User: The target is a DUF2004 domain-containing protein from Listeria.

Target sequence: MDNLVTKEWGEFKLDEEARVNFFQYVKWGEGEISLDIFEDVFEHLSTPEISALLDRLSWFQNEAQLVIKQAWVNEDADLLFYLECEQELLEEVEPEVIWSQEAVLDKMALSGAFLAVDQHEQVVITLDFSIGNEISDQILAVKFDADGKQLGIAHES

Starting binder: MKTKEEKIKEFKKRIFALKGYYTMKVGFKIRVSQNITPEDIEEIVEKAIEKFLKRALEIYKEIFG

In silico complex, binder last:
């Protein structure tokens, strides 16, 4: 399997030992995020199609922010539980700060993205949002199909 | 030139790494799936075990073959 080359993120290399995913750490804002592509995605999308999806990451991030904003307005149970968990953690590690759920929302940032194949052989792009790996291992995931259609959100860990 | 003991250590290290990667792959496939059933999970796990065993045999041949 050839390496994946993208316009925006450069070249992804297959993990030589496991041979189950391609990955790259890329600069995002002032930090880094992980980009991962599981091998079975190549059974469903061509290399140019995968590269095009990864090059659209900023578009997906903007769409994911709209999904999160709408979930906040709708009092989505997964989002509210995620915010409660992170609020409690932030109050523990930065007790001098008053952490509202809205403040937690403002702290959330993209921490990674990955392409995987679901149980029905559909490609899903997932954007993981968190408050920082050094603080929390909790994630709010926003999912899209390969055409950019919203599939939903989930609280993950 | 590697000794028998060094080959066994290398094999164990690579097999545990391989187990970790396939465990992760199964987890992510479940994460991205909608309305997943126990039957779906069984199929996902079975396919992962088959790939794990195939790759484990390749690793064995690379080290000992």
């Amino acid at each position: 399997m050839d390496n994946l080359v993208t316009k925006e993120w450069g070249e992804f290399k297959l993990d030589e030992e496991a041979r189950v995913n391609f990955f790259q750490y890329v600069k995002w804002g002032e930090g880094e995020i992980s980009l991962d592509i599981f091998e079975d995605v190549f059974e469903h999308l061509s290399t140019p199609e995968i590269s095009a999806l990864l090059d659209r990451l900023s578009w997906f991030q903007n769409e994911a922010q709209l999904v999160i904003k709408q979930a906040w307005v709708n009092e989505d149970a997964d989002l509210l539980f995620y915010l409660e968990c992170e609020q409690e953690l932030l109050e523990e590690v930065e007790p001098e700060v008053i952490w509202s759920q809205e403040a937690v929302l403002d702290k959330m940032a993209l921490s990674g993205a990955f392409l995987a194949v679901d149980q029905h052989e559909q490609v899903v792009i997932t954007l993981d949002f968190s408050i920082g790996n050094e603080i929390s291992d909790q994630i709010l995931a926003v999912k899209f199909d390969a055409d950019g259609k919203q599939l939903g959100i989930a609280h993950e860990s | 030139m590697k000794t028998k003991e060094e080959k066994i250590k290398e094999f164990k290290k690579r097999i545990f790494a391989l187990k970790g990667y396939y465990t992760m792959k199964v987890g992510f496939k479940i994460r991205v799936s909608q309305n997943i059933t126990p039957e779906d999970i069984e199929e996902i796990v079975e396919k992962a075990i088959e790939k794990f065993l195939k790759r484990a045999l390749e690793i064995y041949k690379e080290i000992f073959g």

Advisor: Every effect described here is judged from a computed model of the complex, so neither the structures nor the outcomes are measurements.

User: What does M24R do to the starting binder?

Advisor: It ranks lower. M24, in the binder's first helix, only grazes the target's N21 and F38. With arginine there, the model cannot place the binder reliably, so the contacts leave the loss unexplained. The starting design stays.

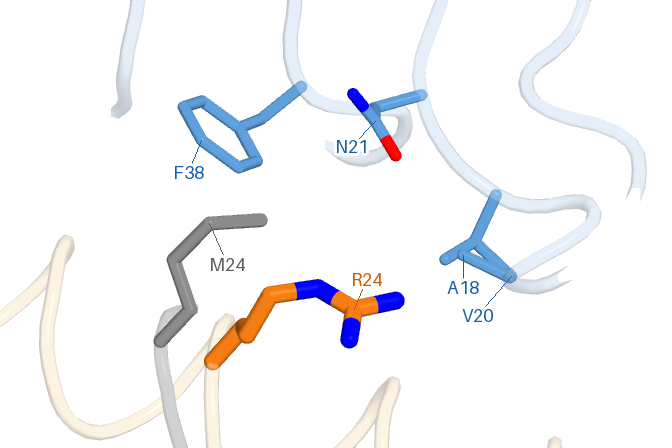
M24R beside the target's A18, V20, N21 and F38, with the old side chain gray, the new one orange and target residues blue. Only one of the repeated predictions is pictured each time, with dashes for its possible hydrogen bonds; only those that persist from model to model count as bonds in the text.

User: What about K25E?

Advisor: This is predicted to be damaging. K25, also in the first helix, rests against the target's F38 and forms a salt bridge with its E39. The variant has no dependable binding arrangement, plausibly because glutamate brings a negative charge close to the target's acidic E39 and D40.

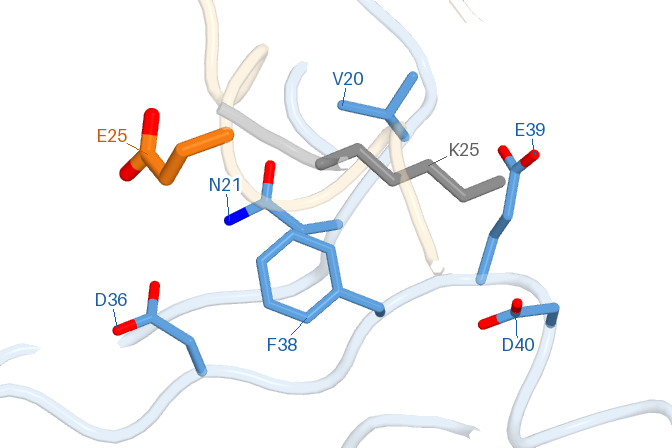
K25E, overlaid on the earlier design's pose, with the target's F38, E39 and D40.

User: How does Y22I/Q34F fare?

Advisor: The modelled interface deteriorates. Y22 in the first helix lies against the target's V20, while Q34, in the loop between the helices, hydrogen bonds through its backbone to the target's Q119. The variant's placement is uncertain, and neither mutation can be singled out as the cause.

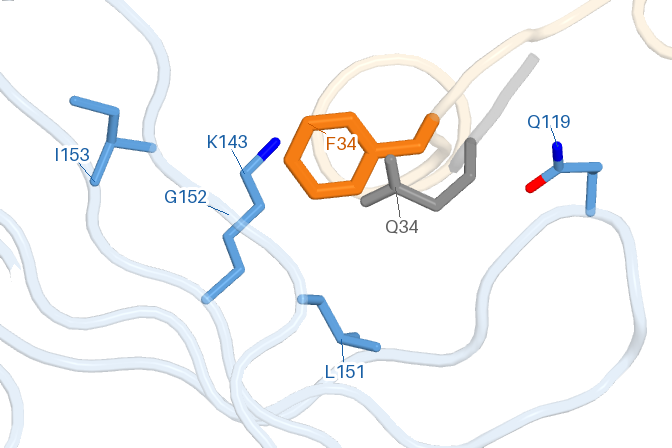
Q34F near the target's Q119, K143 and L151.

User: And K25Q/R55Y?

Advisor: The pair brings a predicted gain and becomes the best design so far. Q25 keeps the contact with the target's F38 and replaces the salt bridge with hydrogen bonds to E39 and D40. In the second helix, R55 lay against the target's R19, whereas Y55 packs against V20. A neutral amide suits acidic neighbours, and tyrosine offers a nonpolar face without putting like charges together, but their separate contributions are unknown.

Elsewhere, the binder's Y22 gains a hydrogen bond to E39, Q34 gains one to the L151 backbone, and K47 pairs with E121. R31 loses its backbone hydrogen bond to the target's K143.

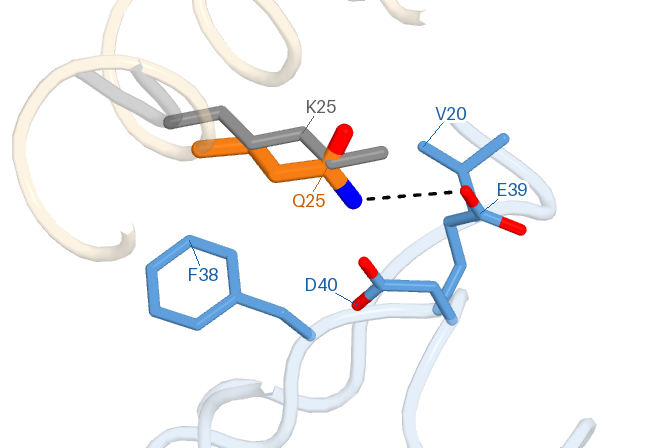
K25Q with the target's V20, F38, E39 and D40.

User: What happens when S33A/D40M is added?

Advisor: It ranks far lower. The binder's S33, in the loop, hydrogen bonds to the target's Q119, including its backbone, and the binder's D40, in the second helix, leans on the same residue. No reliable complex emerges for the variant. Losing the serine hydroxyl may matter, though the methionine could also be responsible.

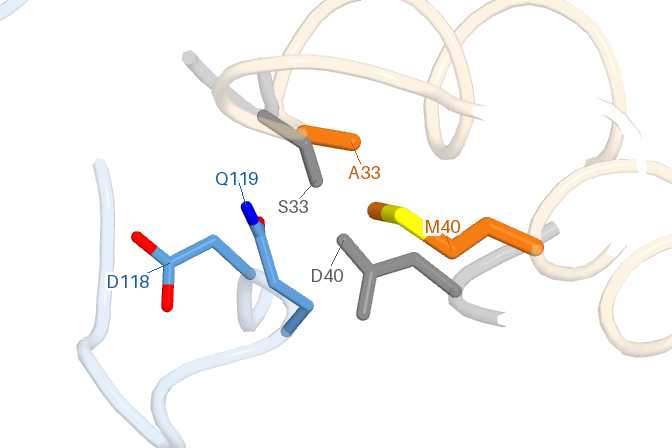
S33A/D40M beside the target's D118 and Q119.

User: What is the effect of I44F?

Advisor: The modelled interface improves. I44, in the second helix, hardly reaches the target's Q119, but F44 packs against both D118 and Q119. The larger, flat ring probably covers surface that isoleucine leaves open. The binder's S33 gives up its packing against Q119 while keeping its hydrogen bonds. F44 joins Q25 and Y55 in the best design so far.

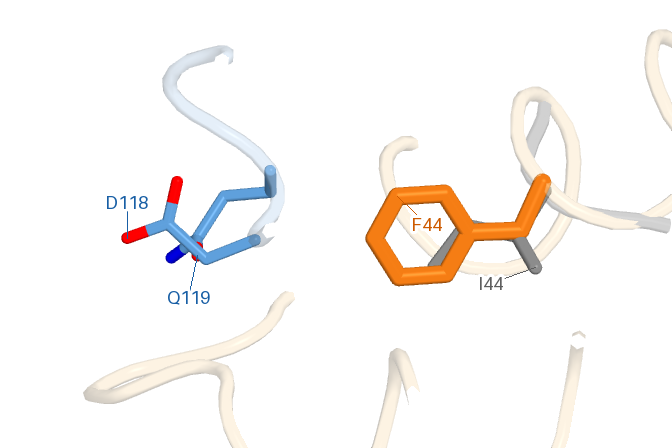
I44F next to the target's D118 and Q119.

User: How about E62Q?

Advisor: That gives a predicted loss. Position 62 lies near the end of the second helix, and neither glutamate nor glutamine makes a lasting contact with the target in this comparison. The mutation removes a negative charge, but the contacts do not show why that would matter.

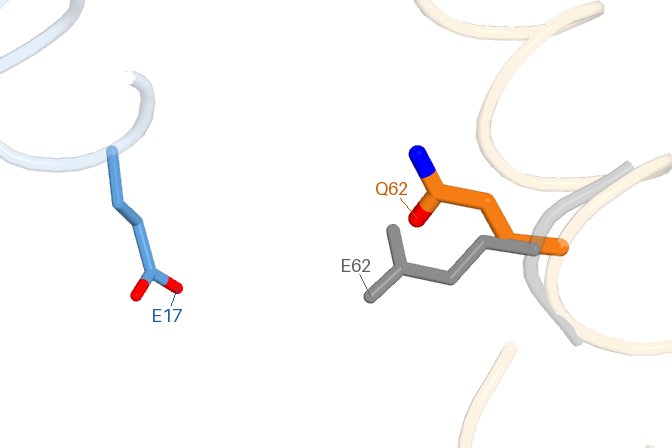
E62Q with the target's E17.

User: What does Q25N/I36V do?

Advisor: The variant ranks lower. N25 still lies against the target's F38 but lacks the hydrogen bond from Q25 to the target's D40, perhaps because asparagine is one carbon shorter. In the loop, V36 only brushes Q119, as I36 did, and S33 regains its packing on that target residue. Shorter reach at 25 is a reasonable explanation, although the valine cannot be excluded.

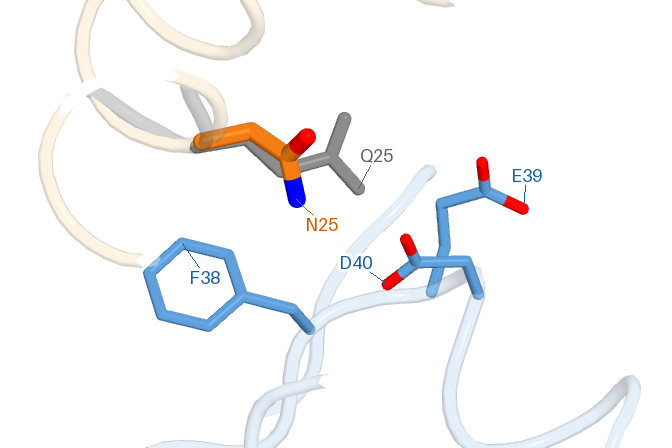
Q25N beside the target's F38, E39 and D40.

User: And F44L?

Advisor: Leucine is predicted to be damaging here. It loses the ring's packing against the target's D118 and Q119 and finds no stable contact of its own, which suggests that hydrophobicity without enough reach is insufficient. Elsewhere, the binder's S33 packs against Q119 again and E62 forms a salt bridge with the target's R19, while the binder's R14 comes close to that same positive charge.

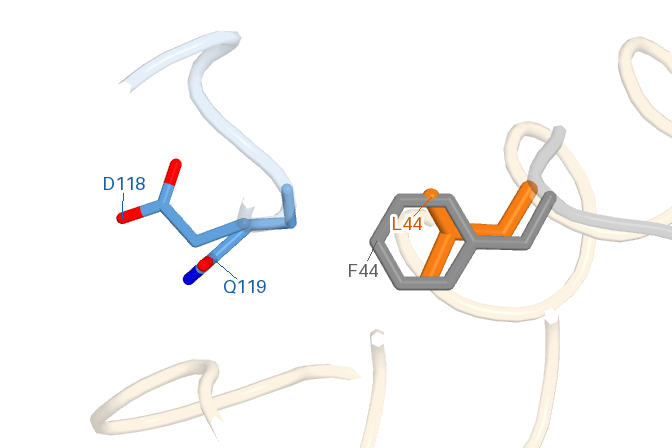
F44L with the target's D118 and Q119.

User: What about F44Y?

Advisor: The predicted loss is large, and the binder no longer has a well-defined position on the target. Tyrosine adds only a hydroxyl to the ring that packed against D118 and Q119. There may be no room or hydrogen-bonding partner for that group, though such an uncertain structure cannot confirm it. F44 stays.

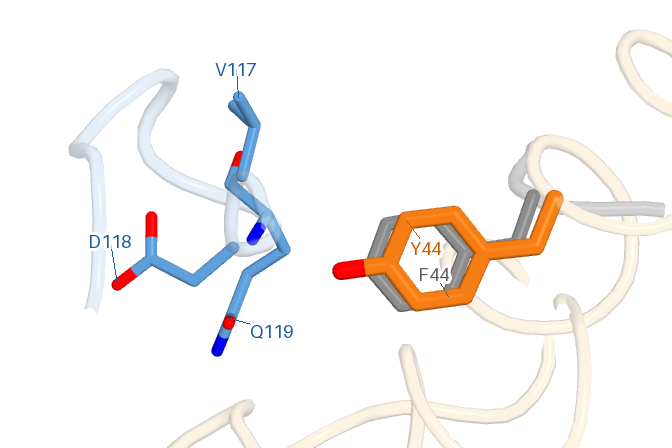
F44Y near the target's V117, D118 and Q119.

User: How does K51I compare?

Advisor: It ranks much lower. K51 extends from the second helix to form salt bridges with the target's E39 and E43. Isoleucine is short and uncharged and can make neither, which probably explains why the model finds no convincing way to seat the variant.

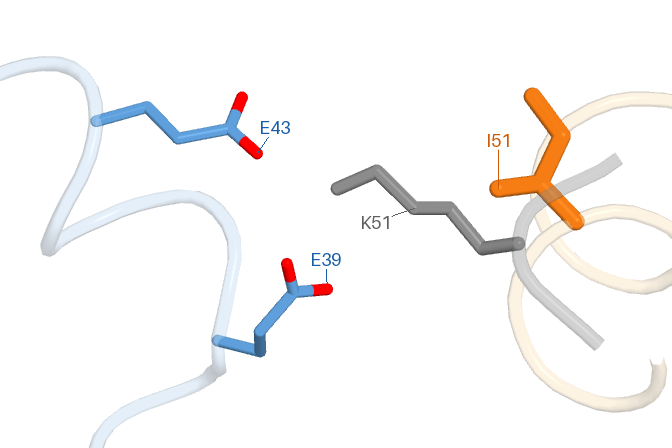
K51I, superimposed on the earlier design's pose, with the target's E39 and E43.

User: What happens with E62M?

Advisor: The modelled interface deteriorates sharply, and the binder's placement becomes unreliable. E62 has no persistent target contact in the best design so far, so no lost contact accounts for this. Since glutamine also ranks lower, the negative charge may be useful, perhaps through the pairing with the target's R19 seen in the F44L variant.

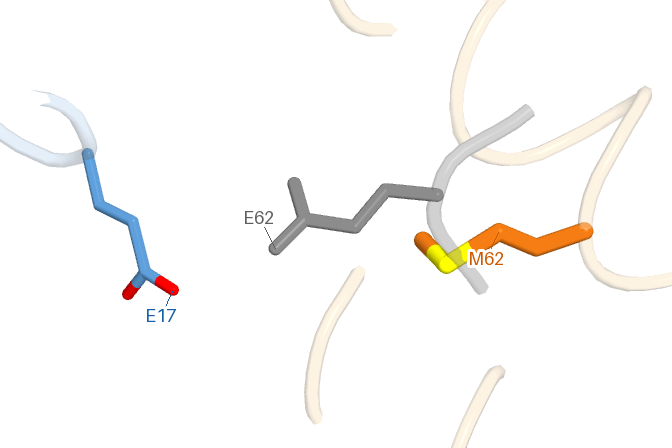
E62M, laid over the earlier design's pose, with the target's E17.

User: And Y22K?

Advisor: It is predicted to be very damaging. Y22 only lightly touches the target's E39 in this comparison, yet with lysine the model settles on no trustworthy arrangement. A nearby acid evidently does not guarantee that a positive charge helps. The ring may support the first helix against the target, but this faint contact explains little.

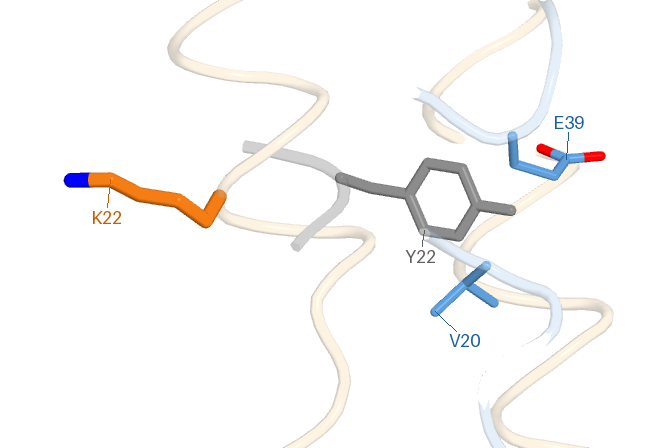
Y22K, placed on the earlier design's pose, with the target's V20 and E39.

User: What does S33Y do?

Advisor: It causes a large predicted loss. Y33 packs against the target's D118 and Q119 but gives up serine's hydrogen bonds to Q119. The binder's Y21 also loses its packing on E39, and Q25 and Q34 lose their hydrogen bonds to the target's D40 and L151 backbone, respectively. R31 recovers its backbone bond to K143. These scattered changes suggest that a bulky ring in the loop shifts the binder as a whole.

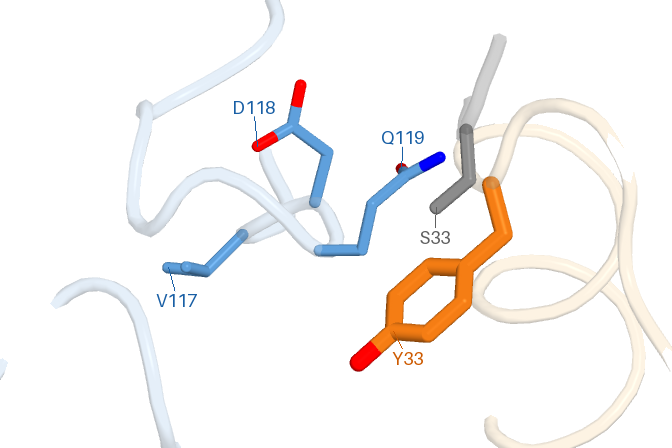
S33Y beside the target's V117, D118 and Q119.

User: What about M24R on the best design so far?

Advisor: Here it is predicted to be advantageous, and it is carried forward. M24 packs against the target's F38 in this background. R24 preserves that packing and adds a salt bridge to the target's D36, a good use of a long side chain with a charged tip. The same mutation ranked lower in the starting design, so its value depends on context. One possibility is that replacing the neighbouring K25 relieves crowding of positive charge, but R55Y and I44F are also present now.

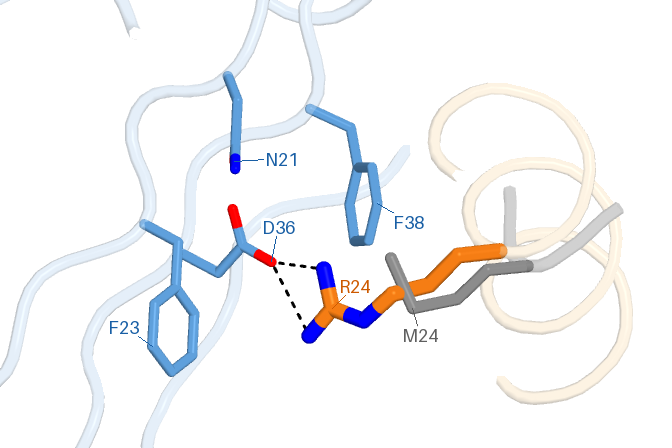
M24R with the target's N21, F23, D36 and F38.

User: How does F28A fare?

Advisor: It is predicted to be tolerated, ranking about level. F28, in the first helix, packs against the target's F38 and F114, and alanine still touches both, so the full ring seems dispensable. The binder's R14 and L18 gain packing against the target's R19 and V20, respectively, while Y21 loses a hydrogen bond to the V20 backbone. Without a gain, F28 is retained.

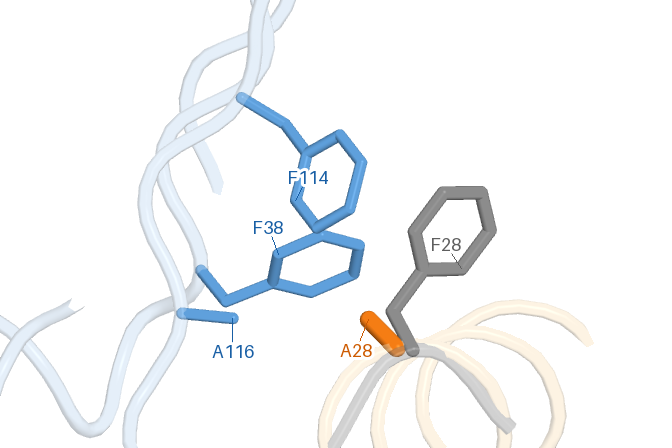
F28A against the target's F38, F114 and A116.

User: And F16E/F28A?

Advisor: The ranking is essentially unchanged. Position 16, in the first helix, makes no sustained target contact as either phenylalanine or glutamate, which probably explains its tolerance. A28 again touches the target's F38 and F114, and the binder's R14 gains a salt bridge with the target's E17. Neither mutation is kept.

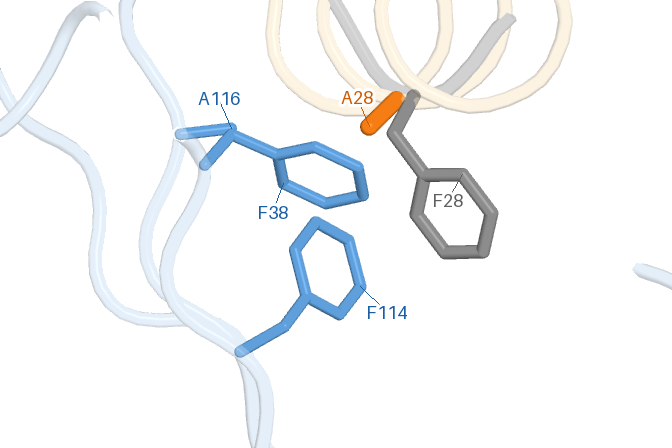
F28A from the F16E/F28A variant, with the target's F38, F114 and A116.

User: Which design is best overall?

Advisor: The one carrying M24R/K25Q/I44F/R55Y. It ranks far above the starting binder, and its interface is predicted with confidence.

Its sequence is: MKTKEEKIKEFKKRIFALKGYYTRQVGFKIRVSQNITPEDIEEFVEKAIEKFLKYALEIYKEIFG

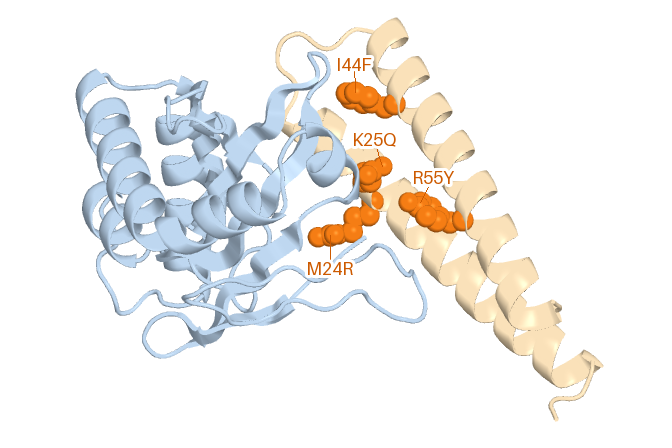
The final complex, with the target pale blue, the binder pale orange and the side chains that differ from the start as orange spheres.

User: What does this target want from a binder?

Advisor: The predictions favor nonpolar packing bordered by well-placed polar groups. The binder's Y21, Y22 and Y55 cover the target's V20, while Y21, R24, Q25 and F28 surround F38. V32 sits against the target's F114, A116 and V124, and R31 pairs with D128 and E156, though Y21, R31 and V32 are never varied.

The target's acidic residues favor long side chains that are positive or donate hydrogen bonds: R24 for D36, Q25 for E39 and D40, K29 for D40, K47 for E121, and K51 for E39 and E43. Around the target's D118 and Q119, the preference is for a small hydrogen-bonding serine at binder position 33 and phenylalanine at 44. Glutamate is favored at 62, where it pairs with the target's R19 in the final model.

The predictions argue against an acid at 25, lysine at 22, a bulky ring at 33, leucine or tyrosine at 44, and removing the charge at 51 or 62. Positions 16 and 28 appear more forgiving, while arginine at 24 is favored only alongside the other retained mutations.